A binder for the DUF2513 domain-containing protein from Parasutterella excrementihominis has to satisfy a chemically mixed surface. The site spans helices, strands and loops, where greasy leucine and methionine side chains lie among lysines, an aspartate and neutral polar groups. The problem is to cover the greasy parts without leaving their polar neighbors short of partners.

Every structure and outcome here is a computed prediction, untested by experiment.

The target sequence: MSESKMKRDWMLIKQLLQKFEDETIKEYLSGLMAEKVERRLDESEEQWQERKKESDHFKAMVLAQLLLMEDSGMIAGCEINILNRTAFTLPGLFPRLTMKGQDTLDALRNQGIWAKVKDTAKERALPITLELIFEVLKAAVRVNG

The starting design, a 70-residue minibinder: SEEERYIQRLVKQAQYLIEVSLNPKDIDMLKDKLNDLAAALFAEDYEKAMEVAFELEPLINRVMQKVKQQ

Modelled complex:
């Protein structure tokens, strides 16, 4: 059931791209890796274990998005060093967005472009892909000039 | 470095034990230590990374013994 976690999550990708742009990605990921899920006072063992599974799932989703961003050429100046599905590091002197990464972030944060991307995917009954995002972005640039 | 090779060895051993252990608490403890290690390495806190590694090694040894018995 949980093995379908390598799906693209455009909201999470947007958040991660912003942290590369802001140069806060290493601080964010370091904090994520250090995060502890402490048992609450009135929490059962089963409830606590479920929150731990949810935390592990989120860490795995972040790693998955970073790998997709790397494969797509959105980021540079770093590597993804995997210790486990939920434990990884980001060695490199200067983690940064490539031009492609910046263009993707700009498209994701532009309400008009993002709305058109969503509408077009719905019209075609297809998932939102990077190719669709850049198709819409290129069309918008040609019209505006 | 000798420290990097030591840490890499422990990581590989922990990865193996996470895959083969039938004890959920042992798996959880190994995962938690790998996350602590990642956090220290992210922070470039190599003293802390070695401290975590020294805690991880006896845990690995204990889990390995349990795996041999299952």
């Amino acid at each position: 059931m949980s093995e379908s976690k390598m799906k693209r999550d455009w909201m999470l990708i947007k958040q991660l791209l912003q942290k590369f742009e802001d140069e806060t990605i290493k601080e964010y990921l370091s904090g994520l890796m250090a995060e502890k899920v402490e048992r609450r006072l009135d929490e059962s063992e089963e409830q606590w274990q479920e929150r731990k599974k949810e935390s592990d799932h989120f860490k795995a989703m972040v790693l998955a998005q970073l790998l997709l961003m790397e494969d797509s050429g959105m980021i540079a100046g770093c590597e993804i060093n995997i210790l486990n599905r939920t434990a990884f590091t980001l060695p490199g002197l200067f983690p940064r967005l490539t031009m492609k990464g910046q263009d993707t972030l700009d498209a994701l944060r532009n309400q008009g472009i993002w709305a058109k991307v969503k509408d077009t995917a719905k019209e075609r009954a297809l998932p939102i892909t990077l190719e669709l995002i850049f198709e819409v972005l290129k069309a918008a640039v040609r019209v505006n000039g | 470095s000798e420290e990097e090779r030591y840490i890499q060895r422990l990581v590989k051993q922990a990865q193996y034990l996470i895959e083969v252990s039938l004890n959920p608490k042992d798996i959880d403890m190994l995962k938690d230590k790998l996350n602590d290690l990642a956090a220290a390495l992210f922070a470039e806190d190599y003293e802390k990374a070695m401290e975590v590694a020294f805690e991880l090694e006896p845990l690995i040894n204990r889990v390995m013994q349990k795996v041999k018995q299952q």

In the starting model, the binder's second helix made most of the contacts, while its first helix reached the target's strand around Leu83. A script chose the changes and applied each set to the best design so far, called the working design.

## Isoleucine 18 to phenylalanine

Changing isoleucine 18 to phenylalanine likely made the binder much looser than the starting design, which stayed in place. Ile18, on the binder's first helix, had only grazed the target's Asn84, and the variant could not be placed reliably on the target. An aromatic ring may have been too bulky, but so faint a contact explained little.

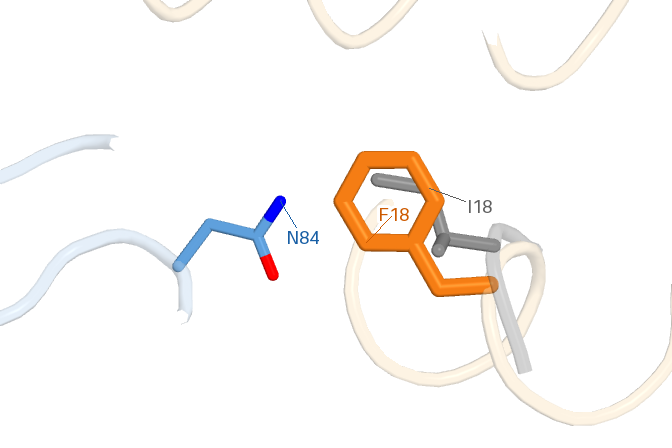
Isoleucine 18 to phenylalanine, laid onto the earlier pose near the target's Asn84, with the old side chain gray, the new one orange and target residues blue. Here and below, any dashes link polar atoms that lie close in one sampled model; the discussion ignores those that don't recur across predictions.

## Glutamine 15 to isoleucine

Think of glutamine 15 to isoleucine as a large downgrade to predicted binding. The binder's Gln15 had hydrogen-bonded from the first helix to the backbone of the target's Leu83. Isoleucine has no polar group to offer a backbone, which may be why no dependable complex emerged.

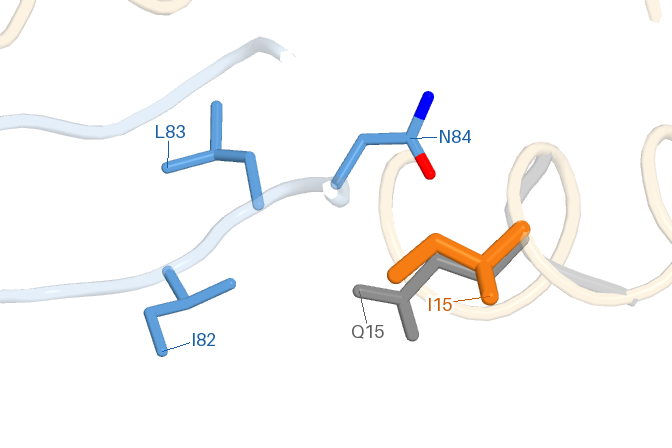
Glutamine 15 to isoleucine, laid onto the earlier pose beside the target's Ile82, Leu83 and Asn84.

## Asparagine 35 to aspartate

The sequence with asparagine 35 changed to aspartate was predicted to bind more loosely. Asn35, in the binder's second helix, had made a hydrogen bond to the backbone of the target's Thr86, whereas the variant's placement was uncertain. Aspartate keeps the shape but cannot donate a hydrogen bond, and its negative charge may have sat poorly near the target's Asp56.

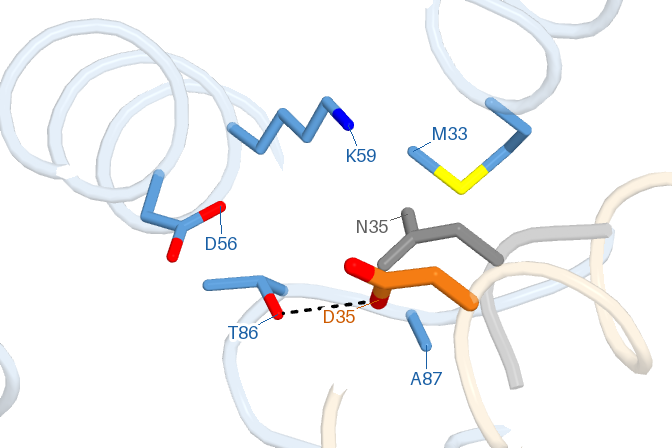
Asparagine 35 to aspartate, with the target's Asp56, Lys59 and Thr86.

## Valine 11 to tyrosine and phenylalanine 42 to glutamine

Valine 11 to tyrosine together with phenylalanine 42 to glutamine likely gave a better binder, and this variant became the working design. On the first helix, Tyr11 kept valine's contact with the target's Leu83 and added a hydrogen bond to Asn81, a job suited to a ring tipped with a hydroxyl.

On the second helix, Phe42 had rested against the target's Leu29, Ser30, Met33, Phe88, Thr89 and Leu90. Gln42 gave up Met33 and Phe88, but reached Lys26 and hydrogen-bonded to the Leu90 backbone.

Elsewhere, the binder's Lys31 gained a salt bridge to the target's Asp56, and the backbone of its Ala39 bonded to the target's Ser30. The binder's Gln15 traded its backbone bond for contact with the target's Asn84. Because the changes came together, neither could claim the gain alone.

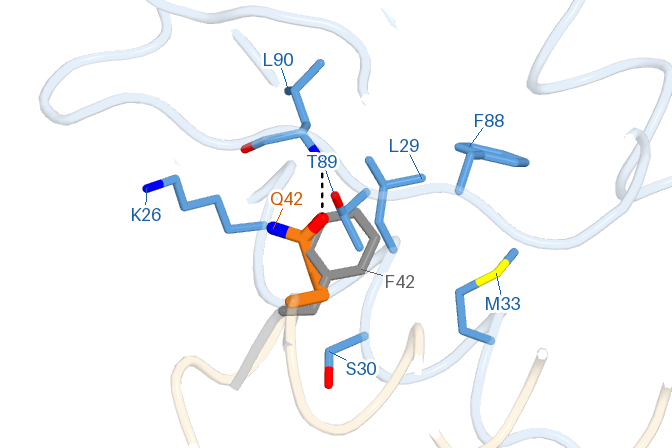
Phenylalanine 42 to glutamine, among the target's Lys26, Leu29, Ser30, Met33, Phe88, Thr89 and Leu90.

## Aspartate 28 to glutamate

Against the working design, the aspartate 28 to glutamate variant was expected to bind far more weakly. Asp28, early in the binder's second helix, had formed a salt bridge with the target's Lys52. Glutamate kept the charge, yet the variant found no convincing position. Its extra length may have spoiled the geometry, though the contacts did not explain so large a drop.

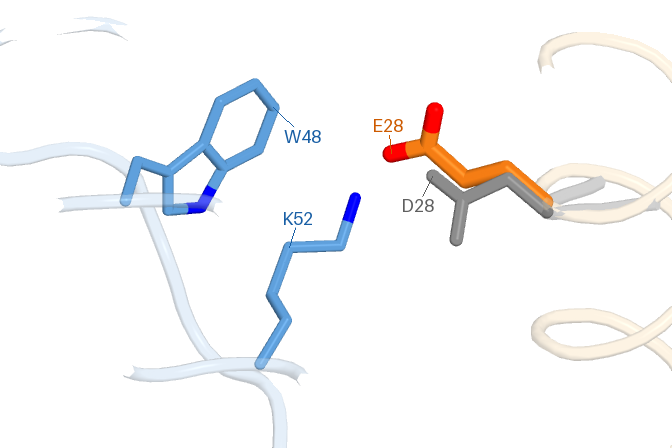
Aspartate 28 to glutamate, laid onto the earlier pose by the target's Trp48 and Lys52.

## Isoleucine 18 to methionine and alanine 39 to leucine

The variant combining isoleucine 18 to methionine with alanine 39 to leucine was a much weaker binder in the prediction. The binder's Ile18 had merely brushed the target's Asn84. Its Ala39, however, had lain against the target's Met33 and Ala34, close enough for a backbone hydrogen bond to Ser30. Leucine could have wedged those helices apart, but either change might have caused the loss of a reliable arrangement.

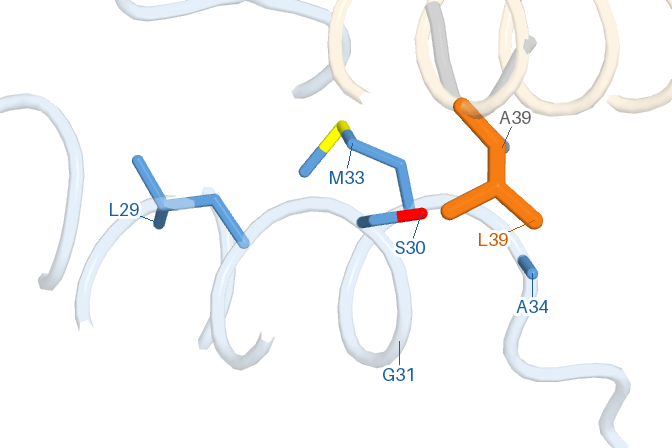
Alanine 39 to leucine, laid onto the earlier pose against the target's Ser30, Met33 and Ala34.

## Leucine 34 to valine and alanine 39 to aspartate

Changing leucine 34 to valine and alanine 39 to aspartate likely loosened binding greatly. Both sat on the binder's second helix, with Leu34 touching the target's Asn84 and Ala39 facing its Met33 and Ala34. Valine shortened the reach, while aspartate brought charge to a close, nonpolar contact. Either could explain why the complex was no longer well defined.

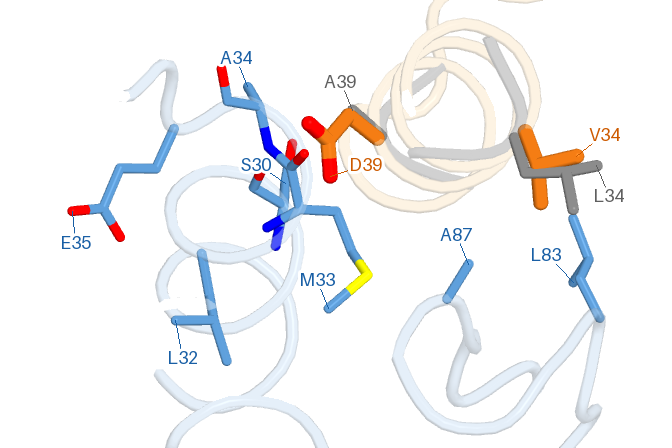
Leucine 34 to valine and alanine 39 to aspartate, laid onto the earlier pose near the target's Met33, Ala34, Leu83 and Ala87.

## Asparagine 35 to arginine and alanine 38 to proline

Asparagine 35 to arginine, paired with alanine 38 to proline, amounted to a steep downgrade in modelled binding. The binder's Asn35 had bonded to the target's Thr86 backbone, and its Ala38 had nestled against the target's Met33 and Ala87. The variant had no trustworthy placement. Arginine is much larger than asparagine and proline disrupts helices, so both were plausible causes.

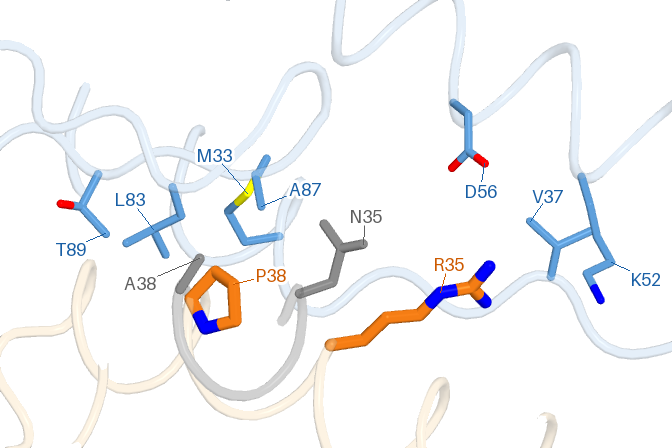
Asparagine 35 to arginine and alanine 38 to proline, with the target's Met33, Asp56 and Ala87.

## Lysine 31 to phenylalanine

The sequence containing lysine 31 to phenylalanine bound far more loosely, by prediction. Lys31, on the binder's second helix, had paired with the target's Asp56. Phenylalanine offered that carboxylate a greasy ring in place of a positive charge, a likely reason why the variant could not be positioned with confidence.

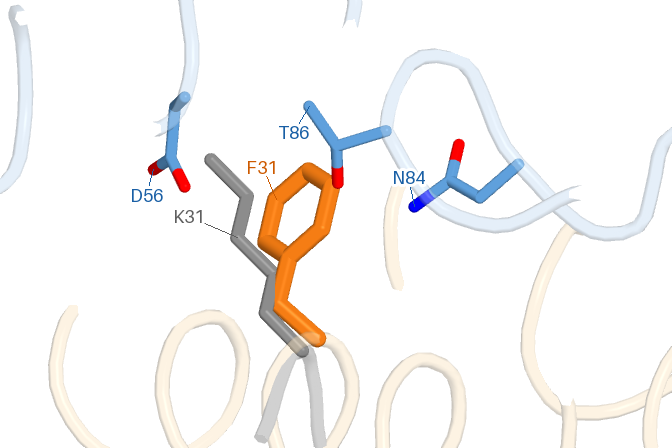
Lysine 31 to phenylalanine, near the target's Asp56, Asn84 and Thr86.

## Tyrosine 11 to glutamine

Tyrosine 11 to glutamine likely made a much poorer binder than the working design. The binder's Tyr11 had both hydrogen-bonded to the target's Asn81 and leaned on its Leu83, and without it the arrangement became uncertain. Glutamine can form hydrogen bonds, but it probably lacked the nonpolar surface that tyrosine, and valine before it, had offered Leu83.

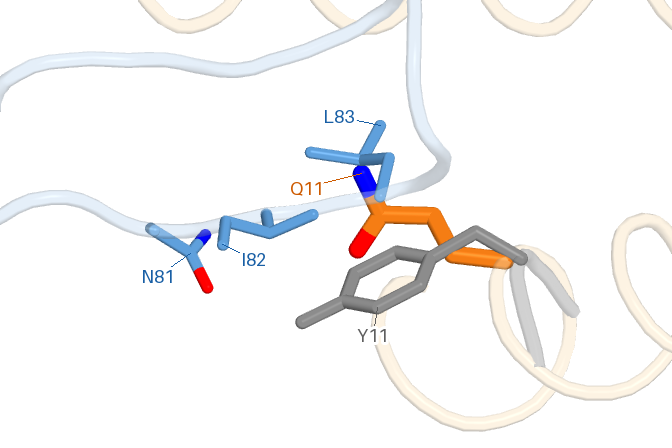
Tyrosine 11 to glutamine, laid onto the earlier pose beside the target's Asn81, Ile82 and Leu83.

## Alanine 38 to proline

Set against the working design, alanine 38 to proline on its own was predicted to bind far more weakly. The binder's Ala38 had fitted against the target's Met33 and Ala87, and the variant again lacked a credible placement. Proline has no backbone NH and probably distorted the main binding helix. It was enough by itself to account for the earlier paired result, leaving the effect of Arg35 unknown.

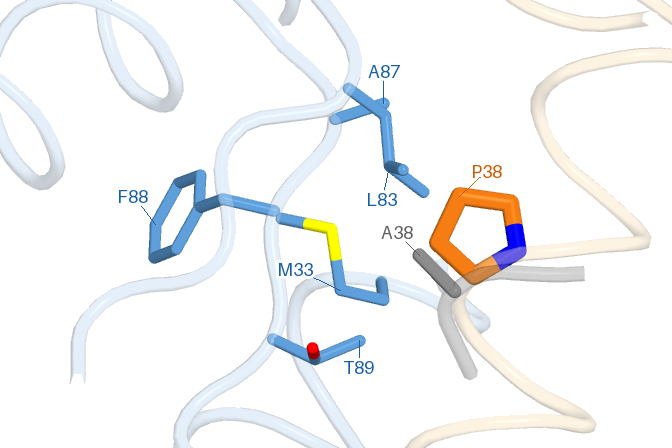
Alanine 38 to proline, with the target's Met33, Ala87 and Phe88.

## Asparagine 35 to glutamine

With asparagine 35 changed to glutamine, the variant was a stronger predicted binder and became the working design. Gln35 kept the bond to the target's Thr86 backbone, added hydrogen bonds to the side chains of Asp56, Lys59 and Thr86, and lay against Lys59. The extra methylene apparently let the amide reach this polar cluster, where it could both donate and accept, as aspartate could not.

The binder's Ala38 also picked up the target's Phe88. The binder's Lys31 lost its salt bridge, with Gln35 now partnering the target's Asp56.

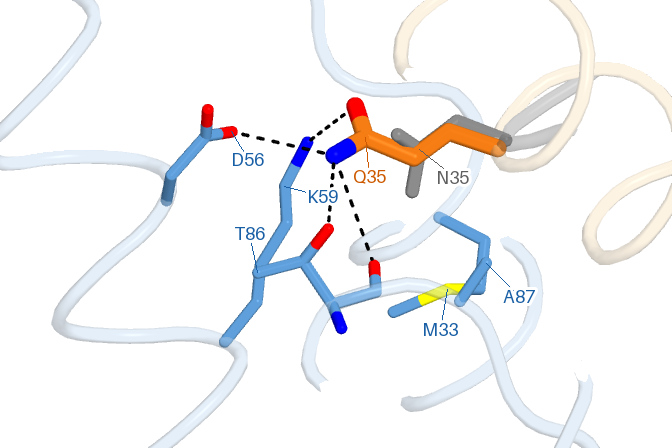
Asparagine 35 to glutamine, beside the target's Asp56, Lys59 and Thr86.

## Alanine 38 to glutamine

Changing alanine 38 to glutamine likely left the binder much looser. Ala38 had been tucked against the target's Met33, Ala87 and Phe88, and no reliable complex was found with the replacement. Unlike proline, glutamine is comfortable in a helix, so this result suggested a snug, nonpolar spot with little room beyond a methyl group.

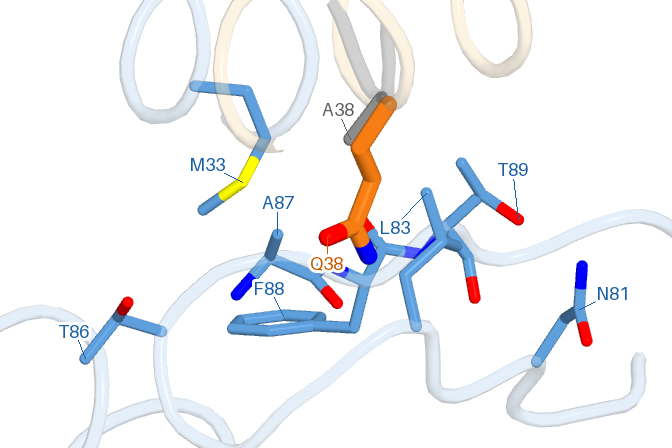
Alanine 38 to glutamine, laid onto the earlier pose among the target's Met33, Ala87 and Phe88.

## Leucine 34 to valine

Think of leucine 34 to valine, this time alone, as a downgrade to expected binding. The binder's Leu34 had touched the target's Asn84, whereas Val34 met Leu83. Next door, the binder's Gln35 gained contact with the target's Met33 but lost its hydrogen bonds to the side chains of Asp56, Lys59 and Thr86. The shorter, branched valine may have shifted how the helix sat, at its neighbor's expense.

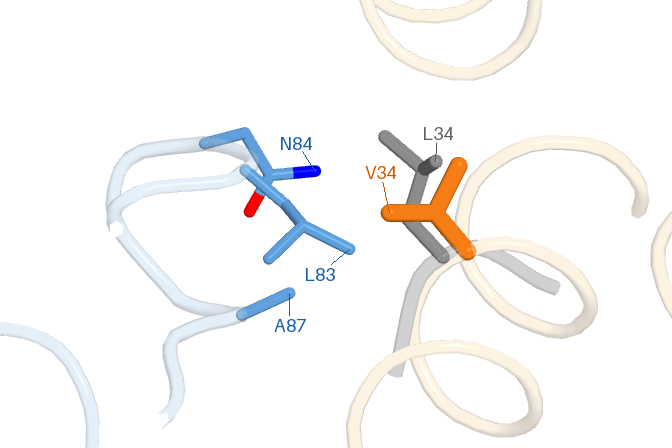
Leucine 34 to valine, near the target's Leu83, Asn84 and Ala87.

## Glutamine 42 to valine

The sequence carrying glutamine 42 to valine was computed to bind far more loosely. The binder's Gln42 had lain against the target's Leu29, Ser30 and Thr89 and bonded to the Leu90 backbone. The variant's position was poorly defined. Valine was probably too short to span a patch that glutamine and phenylalanine had both reached, and branching so near the backbone also suits helices poorly.

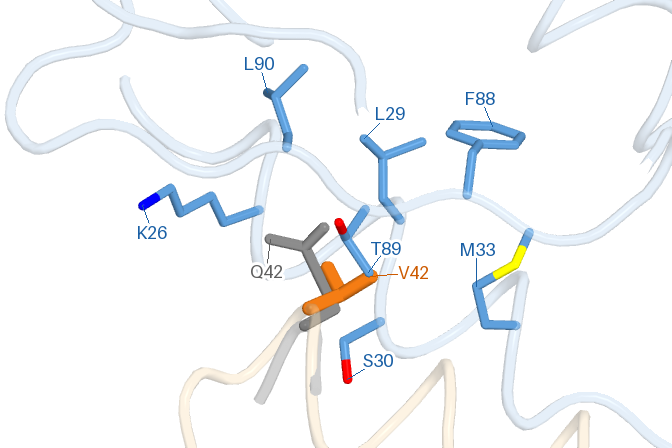
Glutamine 42 to valine, with the target's Leu29, Ser30, Thr89 and Leu90.

## Glutamine 15 to methionine

Glutamine 15 to methionine likely produced a far poorer binder. In this working design, the binder's Gln15 both touched and hydrogen-bonded to the target's Asn84. Methionine has similar length but no amide, and the variant could not be placed securely. Together with the isoleucine result, this suggested that the position preferred a polar side chain.

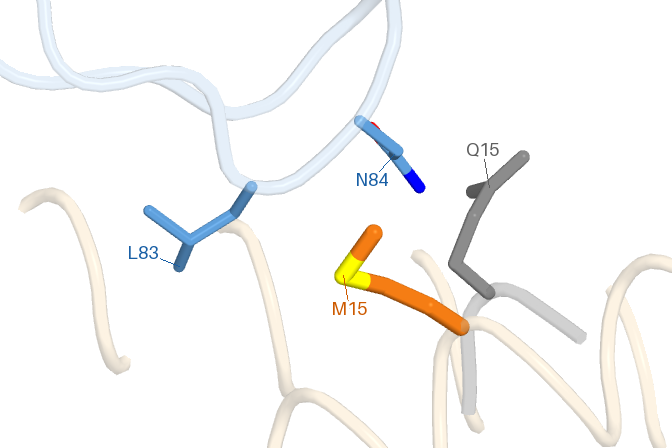
Glutamine 15 to methionine, beside the target's Leu83 and Asn84.

## Glutamine 42 to leucine

Compared with the working design, the glutamine 42 to leucine variant was predicted to bind much more tightly, and it was carried forward. Leu42 gave up the bond to the target's Leu90 backbone, but covered Leu29, Ser30, Met33, Thr89 and Leu90. Leucine apparently combined the reach that valine lacked with a greasier surface than glutamine's.

The binder's Leu41 also gained contact with the target's Thr89, while its Ala38 lost the target's Phe88. The binder's Gln15 stayed against the target's Asn84 without its hydrogen bond, so that bond alone could not explain the preference for glutamine there.

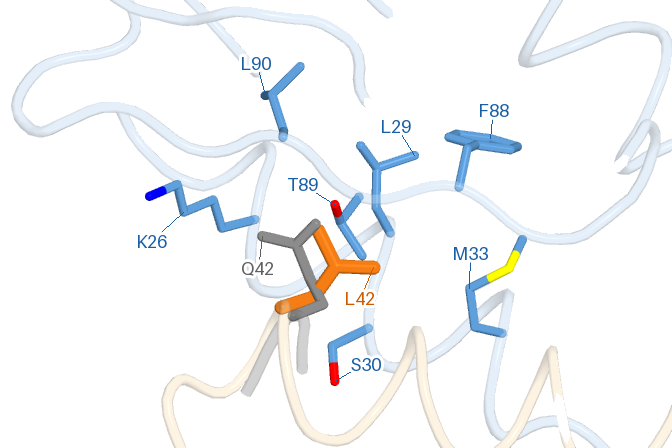
Glutamine 42 to leucine, among the target's Leu29, Ser30, Met33, Thr89 and Leu90.

## What this target wants

That variant was the best overall, with a confidently modelled interface and far stronger predicted binding than the start. It retained valine 11 to tyrosine and asparagine 35 to glutamine, and had leucine in place of the original phenylalanine 42.

The final sequence: SEEERYIQRLYKQAQYLIEVSLNPKDIDMLKDKLQDLAAALLAEDYEKAMEVAFELEPLINRVMQKVKQQ

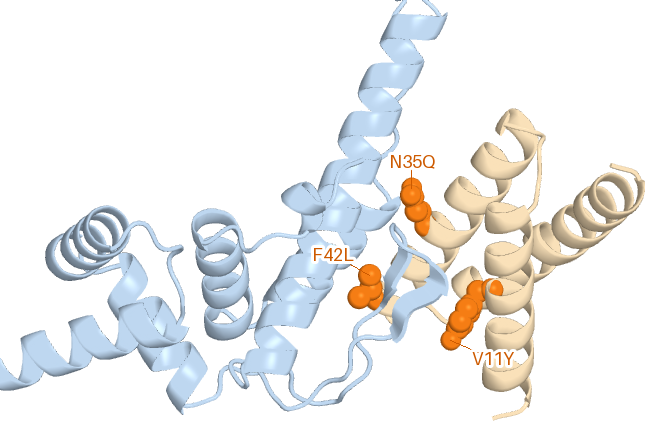
The final complex, with the target pale blue, the binder pale orange and the side chains that differ from the start as orange spheres.

The predictions favored a binder whose second helix carried the interface. At binder position 42, they preferred leucine over glutamine or valine for the largely greasy patch around the target's Leu29, Met33 and Leu90. At position 35, they preferred glutamine's long, neutral amide for the target's Asp56, Lys59 and Thr86, apparently supported by the binder's Leu34. They favored small alanine at position 38 and probably at 39, although 39 was only changed in combination.

On the first helix, the predictions favored Tyr11 against the target's Asn81 and Leu83, Gln15 beside the target's Asn84, and leaving Ile18 alone. Among the charges, they favored the binder's short Asp28 opposite the target's Lys52. The final model also paired the binder's Asp32 and Asp36 with the target's Lys36, and its Glu44 with the target's Lys26, though those positions were never varied.

The changes to avoid, by these predictions, were proline or added bulk at binder position 38, valine at 34 or 42, aspartate at 35, glutamate at 28, glutamine at 11, and greasy replacements for Gln15 or Lys31.